# Changing a nanobody against a SpoVG family protein

The target is a SpoVG family protein from Ignavibacteriota, possibly a single domain of it. The binder is a 125-residue nanobody, numbered sequentially rather than by an antibody scheme.

Target sequence: MTIERMFPINNENSKVKAFFDIKTQEGIIIKGFKIIEGANGLFASVPSTKAKDDKYYDDVVFPTKEMKDKLNEMALEAYNKNHSEK

Starting nanobody: QVQLQESGGGLVQAGGSLRLSCAASGHTSSIDAMGWFRQAPGKEREFVGAIILDLGVTSYADSVKDRFTISRDNAKNTVYLEMNNLKPEDTAVYYCAAIAKSGGVLNLRTDMDYWGQGTQVTVSS

Predicted structure:
């Protein structure tokens, strides 16, 4: 699983810091991931859809902590490496 | 391999509105994002805003936020800049720009690969 592309977003009033796509080992490209500034720092957020109840539901699920941690590590490494070069 | 053509520039009174268009041709499937930049006489070219074409996500400079809107028509390979409540300080040559598909980290403000010729927007007081 690798970062296919990432777009940093330079909006001081937004908690969304980047959008990114991943490429799975099988070669599937999944779009719409985000880097979000949370209370405890930056984290990767999966693609989600706003339902009729105004709540967001994940469209992509990483079912284990190990998989979620790998996603976060990969996304933040790419973001921090390129973001610091501004 | 990508060509960009702006249209819709002109003279408008302060408080007025104007809509710019940018049509892409050539290898348009390689384009990840398109954006608008402007350059006033004697000043550096500055970022106005951009859109990630397949996601529809927009980003704007603070100076134009809430007054300018970027939209897309992917079937026509065209993006638009709708400018409202125009001010004399918006007077500039407006350039369309595009990021070609290359993967990796792509900065909407600094990584534009292709540029249009520009269209003049003049806002009179």
């Amino acid at each position: 699983m690798t970062i296919e592309r990432m777009f940093p977003i330079n909006n001081e009033n937004s908690k969304v810091k980047a959008f990114f796509d991943i490429k799975t080992q099988e070669g599937i490209i999944i779009k719409g991931f985000k880097i979000i500034e949370g209370a405890n720092g930056l984290f990767a957020s999966v693609p989600s859809t706003k339902a009729k109840d105004d709540k967001y539901y994940d469209d992509v699920v990483f079912p284990t902590k190990e998989m979620k941690d790998k996603l976060n590590e990969m996304a933040l490494e790419a973001y921090n490496k390129n973001h610091s070069e501004k | 391999q990508v060509q960009l053509q702006e249209s819709g520039g002109g003279l408008v009174q302060a408080g007025g509105s104007l809509r710019l268009s940018c049509a892409a041709s050539g290898h348009t499937s390689s384009i990840d994002a398109m954006g608008w930049f402007r350059q006033a006489p004697g000043k550096e070219r500055e970022f106005v805003g951009a859109i990630i074409l397949d996601l529809g996500v927009t980003s704007y400079a603070d100076s134009v936020k809430d007054r300018f809107t970027i939209s897309r028509d992917n079937a026509k390979n065209t993006v638009y800049l709708e400018m409202n409540n125009l001010k004399p300080e918006d007077t500039a040559v407006y350039y369309c720009a595009a990021i070609a598909k290359s993967g990796g980290v792509l900065n909407l403000r600094t990584d534009m690969d292709y540029w249009g010729q520009g269209t003049q927007v003049t806002v009179s007081s």

The site on the target spans strand residues E4 to P8 and F19, loop residues including N10 and K31, and helix residues A78 and N82. Every structure here, and every gain, loss or tie, is computed rather than measured. Each round changes the best design so far and is compared with it.

## Round 1: I52→P and R109→K

The binder's I52, in CDR2, rests on target F7. Its R109, in CDR3, lies against target N10 and hydrogen-bonds to that residue's backbone. Would this variant bind more weakly or more strongly?

Result: Much more weakly, the prediction says, and no reliable bound structure emerges. Proline may distort CDR2, or lysine may be a poor substitute for arginine; the pair cannot be separated.

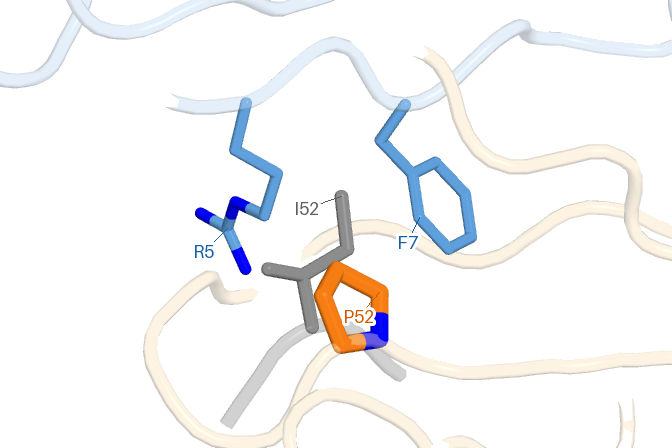
I52→P near target R5 and F7, with the old side chain gray, the new one orange and target residues blue. The close-ups each come from a single predicted structure, whose polar contacts are dashed; a bond that most other predictions lack is treated as absent in the text.

## Round 2: L55→Q

L55 in CDR2 sits against target F19. With glutamine here, is binding tightened or loosened?

Result: Loosened, by the look of the model. Q55 only grazes target F19 and G32. A polar amide probably covers the aromatic ring less well than leucine does.

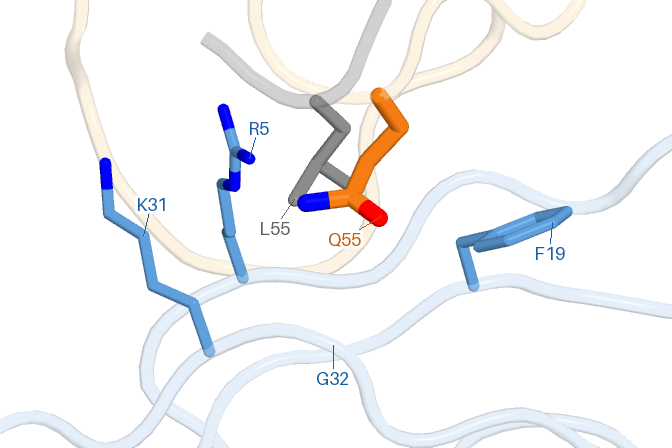
L55→Q among target R5, F19, K31 and G32.

## Round 3: V57→W and L108→F

V57 in CDR2 touches target F19, and L108 in CDR3 touches target F7. Would ordering two aromatics in their place give us a better binder?

Result: No, an equivalent one is predicted, and neither change is kept. W57 reaches target G32 and K34 as well as F19, while F108 stays on target F7. There seems to be room for bulk, but no net reward.

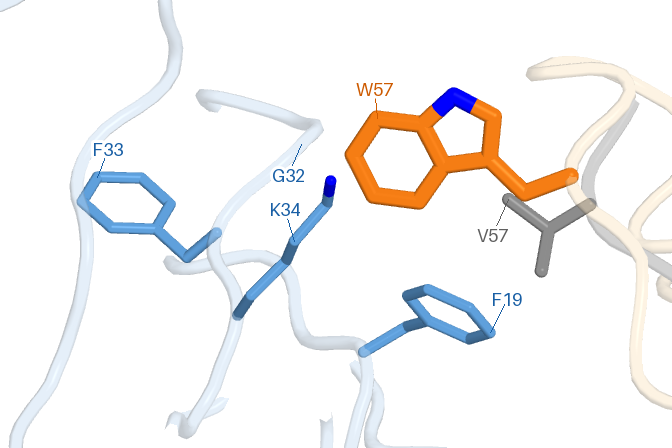
V57→W beside target F19, G32, F33 and K34.

## Round 4: D32→S and L106→I

D32 in CDR1 forms a salt bridge with target R5. L106 in CDR3 leans on target F7 and makes a backbone hydrogen bond with target M6. Should we expect weaker binding or stronger?

Result: Stronger, as computed, and both changes are kept. S32 gives up the salt bridge and just brushes target R5 and F7, while I106 retains leucine's contacts. Isoleucine favors an extended backbone and may steady the pairing with the target strand, though either change could be responsible.

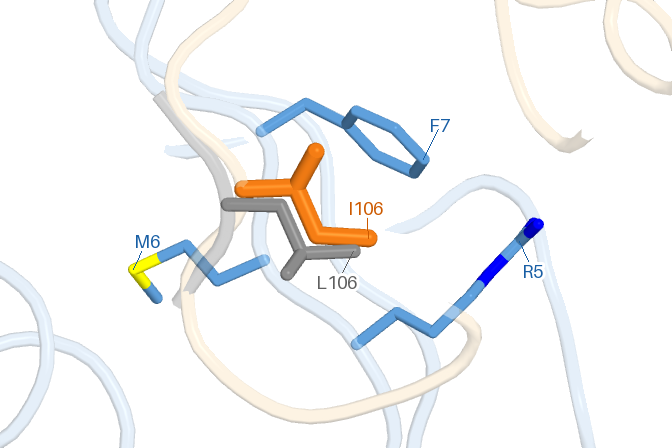
L106→I alongside target R5, M6 and F7.

## Round 5: I106→M and R109→L

I106 contacts target F7 and M6, and R109 hydrogen-bonds to the backbone of target N10. Do these replacements tighten the binding or loosen it?

Result: They loosen it in the model. M106 keeps its contacts and adds target R5. L109 still touches target N10, but its side chain cannot hydrogen-bond. That loss, or methionine's greater flexibility, may be the cost.

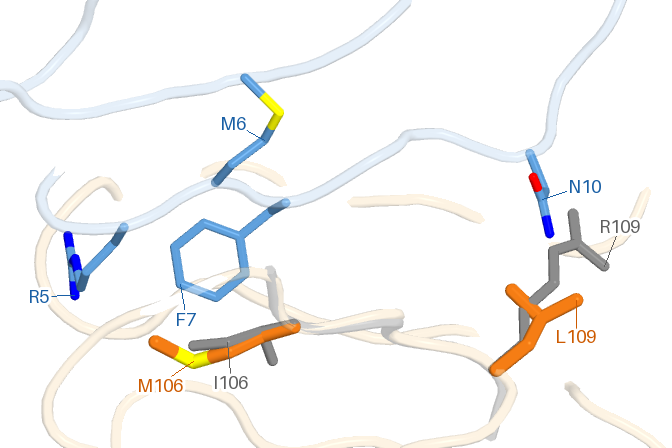
I106→M and R109→L with target R5, M6, F7 and N10.

## Round 6: G104→P and V105→P

In CDR3, G104 makes backbone hydrogen bonds with target E4 and M6, and V105 nestles against target P8 and N82. Would two prolines make a better binder?

Result: No, a worse one is predicted. P104 touches target I3, R5 and M6, and P105 adds target M6 and K81, but the backbone bonds at 104 vanish. Proline has no amide hydrogen to donate, which probably weakens the strand pairing.

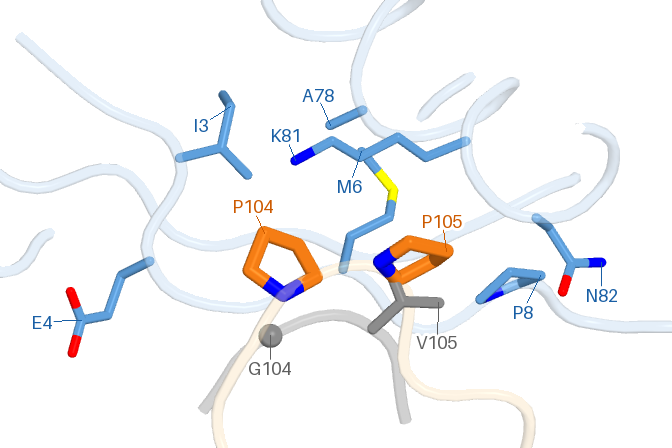
G104→P and V105→P near target I3, E4, M6, P8 and N82.

## Round 7: N107→G

N107 in CDR3 makes only glancing contact with target N10. Would the glycine variant bind more weakly or more strongly?

Result: Far more weakly, by prediction, with no dependable bound arrangement. So small a contact does not explain this. Perhaps asparagine supports the loop's shape and glycine leaves it too mobile.

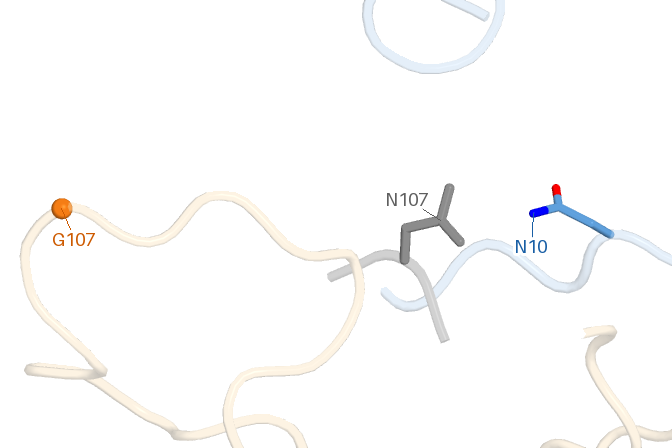
N107→G near target N10, with the variant overlaid on the earlier design's pose.

## Round 8: I52→R and D54→E

I52 lies on target F7, while D54, also in CDR2, forms salt bridges with target R5 and K31. Is binding tightened or loosened?

Result: Greatly loosened, it appears, as the model finds no convincing complex. Arginine would bring positive charge to a hydrophobic contact near target R5, which makes it the likelier suspect, although the longer acid arrives with it.

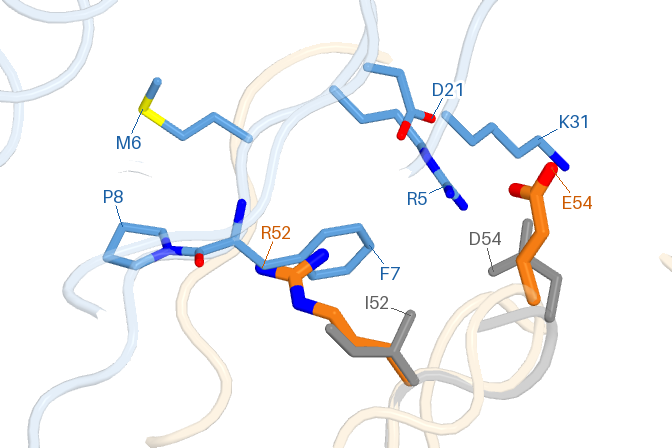
D54→E and I52→R overlaid on the earlier design's pose, near target R5, F7, D21 and K31.

## Round 9: T58→S

T58 in CDR2 has no consistent contact with the target. Would ordering serine give us a better binder?

Result: No, one predicted to be equivalent, so it is not adopted. S58 has no lasting contact either, suggesting that threonine's methyl group matters little here.

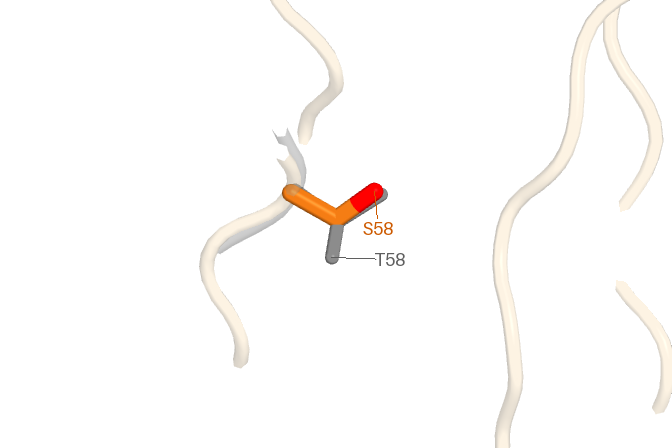
T58→S, with no target residue close enough to be drawn.

## Round 10: G104→Y and R109→Y

G104 pairs with the backbone of target E4 and M6, and R109 bonds to that of target N10. Would two tyrosines bind more weakly or more strongly?

Result: More weakly, the model suggests. Y109 preserves the bond to target N10. Y104 touches target I3 and holds on to M6, but loses the bond to E4. That echoes round 6 and hints that glycine fits best, though 104 changes alone in neither round.

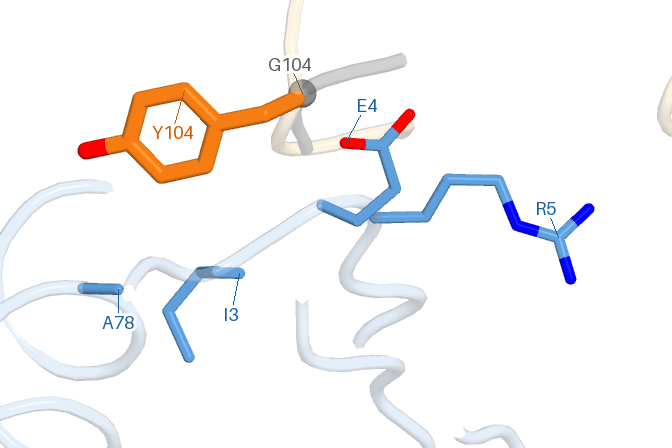
G104→Y beside target I3, E4, R5 and A78.

## Round 11: V105→I

V105 sits against target P8 and N82. Does one extra carbon tighten or loosen binding?

Result: Seemingly neither in the calculation, and valine stays. I105 keeps both contacts and adds target M6. This spot appears to accept either branched hydrophobic residue.

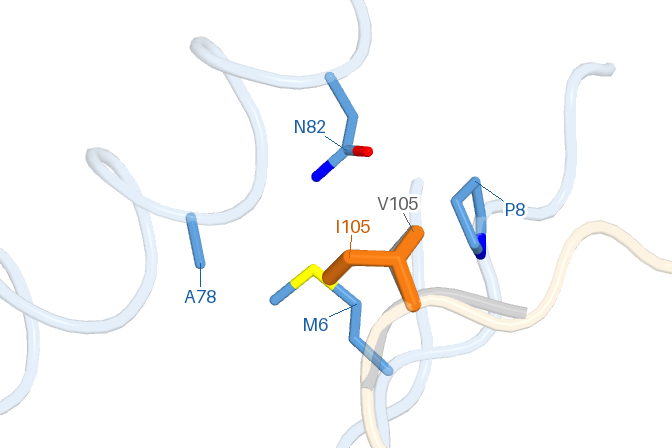
V105→I among target M6, P8, A78 and N82.

## Round 12: V57→I and I106→F

V57 rests on target F19, and I106 contacts target F7 and the backbone of M6. Would enlarging both give us a better binder?

Result: No, a much worse one is predicted. Both new residues keep the same partners, so the contacts do not explain the drop. Since 57 accepts even tryptophan in round 3, suspicion falls on F106, whose ring may fit poorly beside target F7.

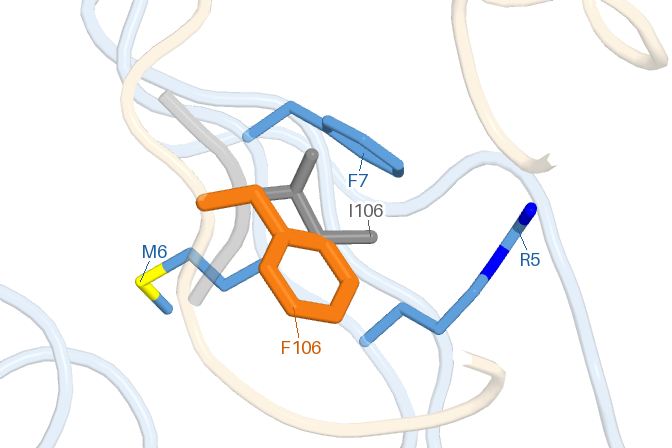
I106→F next to target R5, M6 and F7.

## Round 13: D54→V

D54 bridges target R5 and K31. Would valine make binding weaker or stronger?

Result: Far weaker, as modelled, and no trustworthy complex forms. Valine cannot pair with either positive side chain, so this lone change suggests that the negative charge is an anchor.

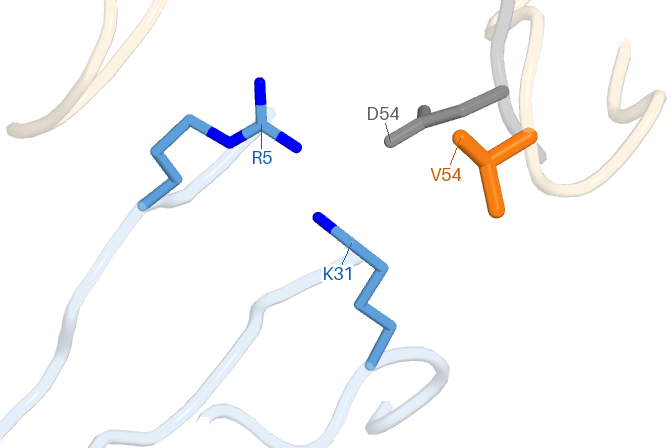
D54→V with target R5 and K31.

## Round 14: D54→E and T58→S

D54 pairs with target R5 and K31, while T58 makes no regular contact. With both changed together, is binding tightened or loosened?

Result: Tightened, by the look of the model, and both are carried forward. E54 keeps both salt bridges. The backbone of S58 and the neighboring S59 now hydrogen-bond to target N11, while binder R109 loses its bond to target N10.

Because T58→S alone is neutral, glutamate's longer reach is the likelier cause, though the two may cooperate. This also points to I52→R as the trouble in round 8.

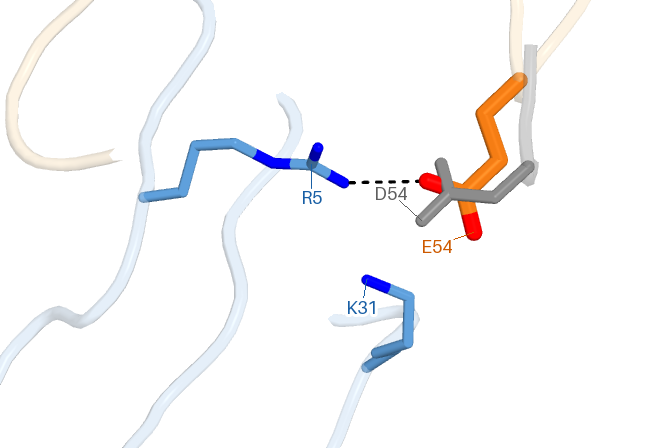
D54→E facing target R5 and K31.

## Round 15: S59→F

S59 in CDR2 hydrogen-bonds to target N11. Would ordering phenylalanine give us a better binder?

Result: No, a far worse one by prediction. F59 lies against target I9 and cannot make serine's hydrogen bond. That loss may contribute, as may a large ring crowding the target loop.

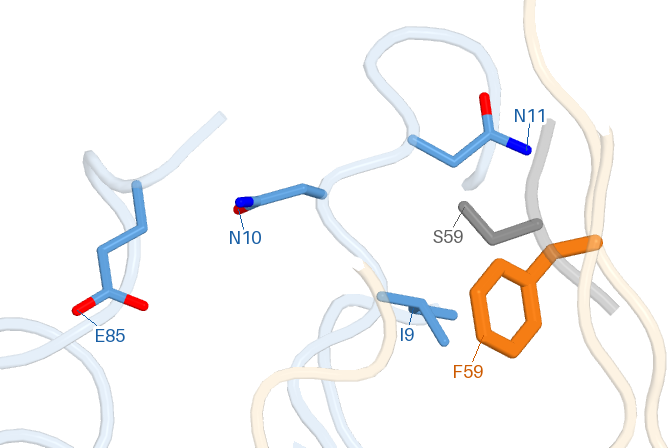
S59→F near target I9, N10, N11 and E85.

## Round 16: S102→D

S102 in CDR3 only skims target R5. Would an aspartate bind more weakly or more strongly?

Result: Probably neither; the computed binding is roughly equal, and serine stays. D102 gains a salt bridge with target R5, while binder S59 loses its bond to target N11. The two may offset each other, or R5 may already be well served by binder E54. Losing the N11 bond so cheaply also favors crowding as the explanation for round 15.

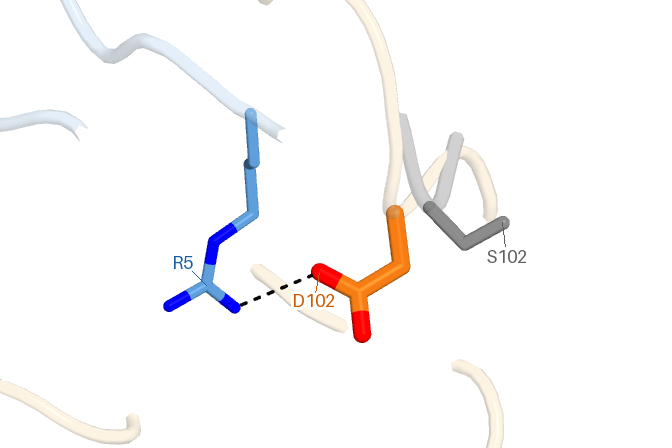
S102→D beside target R5.

## Round 17: S32→W and G103→H

S32 lightly touches target F7, and G103 in CDR3 brushes target E4 and R5. Do larger side chains tighten or loosen binding?

Result: They loosen it sharply in the prediction. W32 presses on target R5 and F7, H103 meets target E4, and binder S59 loses its bond to target N11. Tryptophan may crowd the interface, but histidine cannot be ruled out.

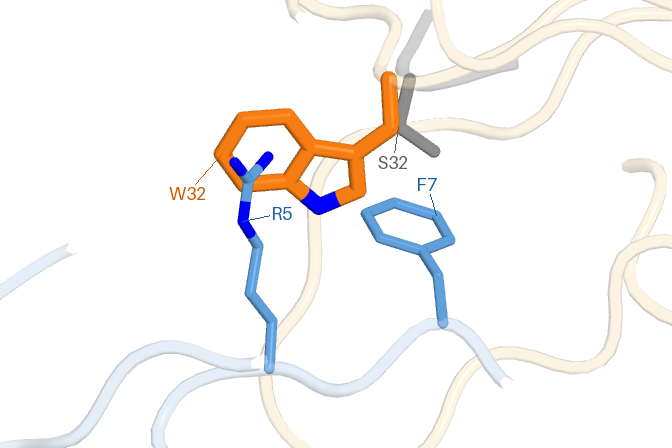
S32→W against target R5 and F7.

## Round 18: G103→K

G103 has only faint contact with target E4 and R5. Would ordering lysine give us a better binder?

Result: Yes, a better binder is predicted, and the change is kept. K103 lies along target E4. Their opposite charges plausibly help, although no salt bridge is seen. Position 103 evidently has room for a side chain, which makes W32 more suspect in round 17.

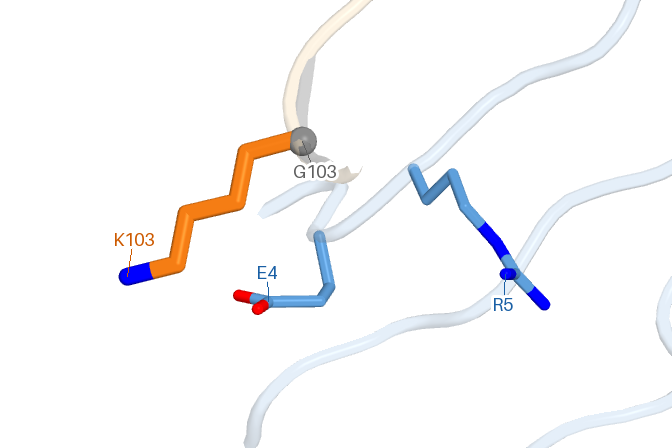
G103→K near target E4 and R5.

## What this target wants

The best design overall carries D32→S, D54→E, T58→S, G103→K and L106→I. It is predicted to bind far better than the starting nanobody, with a confidently modelled interface.

Final nanobody: QVQLQESGGGLVQAGGSLRLSCAASGHTSSISAMGWFRQAPGKEREFVGAIILELGVSSYADSVKDRFTISRDNAKNTVYLEMNNLKPEDTAVYYCAAIAKSKGVINLRTDMDYWGQGTQVTVSS

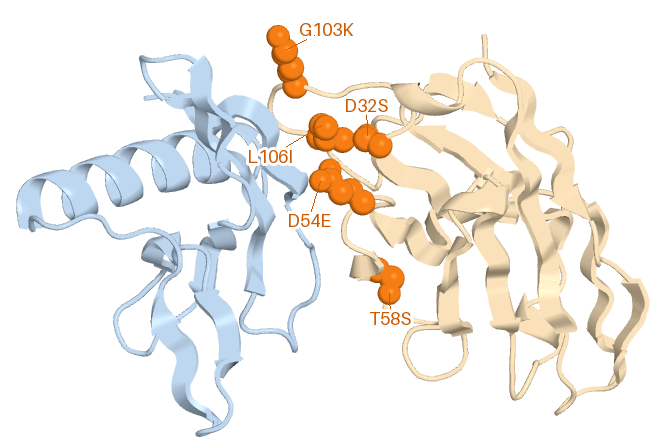
The whole final complex, with the target pale blue, the binder pale orange and the side chains that differ from the start as orange spheres.

The predictions favor a CDR3 that pairs with the target's strand, backbone to backbone: binder G104 with target E4 and M6, and binder I106 with target M6. Beside these, they favor lysine at 103 against target E4, valine or isoleucine at 105 against target P8 and N82, and asparagine retained at 107.

They also favor hydrophobic cover for two target rings, with binder I52, I106 and L108 on F7, and binder L55 and V57 on F19. Target R5 and K31 call for an acid at binder position 54, probably best as glutamate. Small serines serve at 32 and 59.

The clearest changes to avoid, each unfavorable on its own in the predictions, are valine at 54, glutamine at 55, phenylalanine at 59 and glycine at 107. Paired changes also cast doubt on replacing I52, G104 or R109, and on large rings at 32 or 106. Extra contacts, even a new salt bridge, do not by themselves promise stronger predicted binding.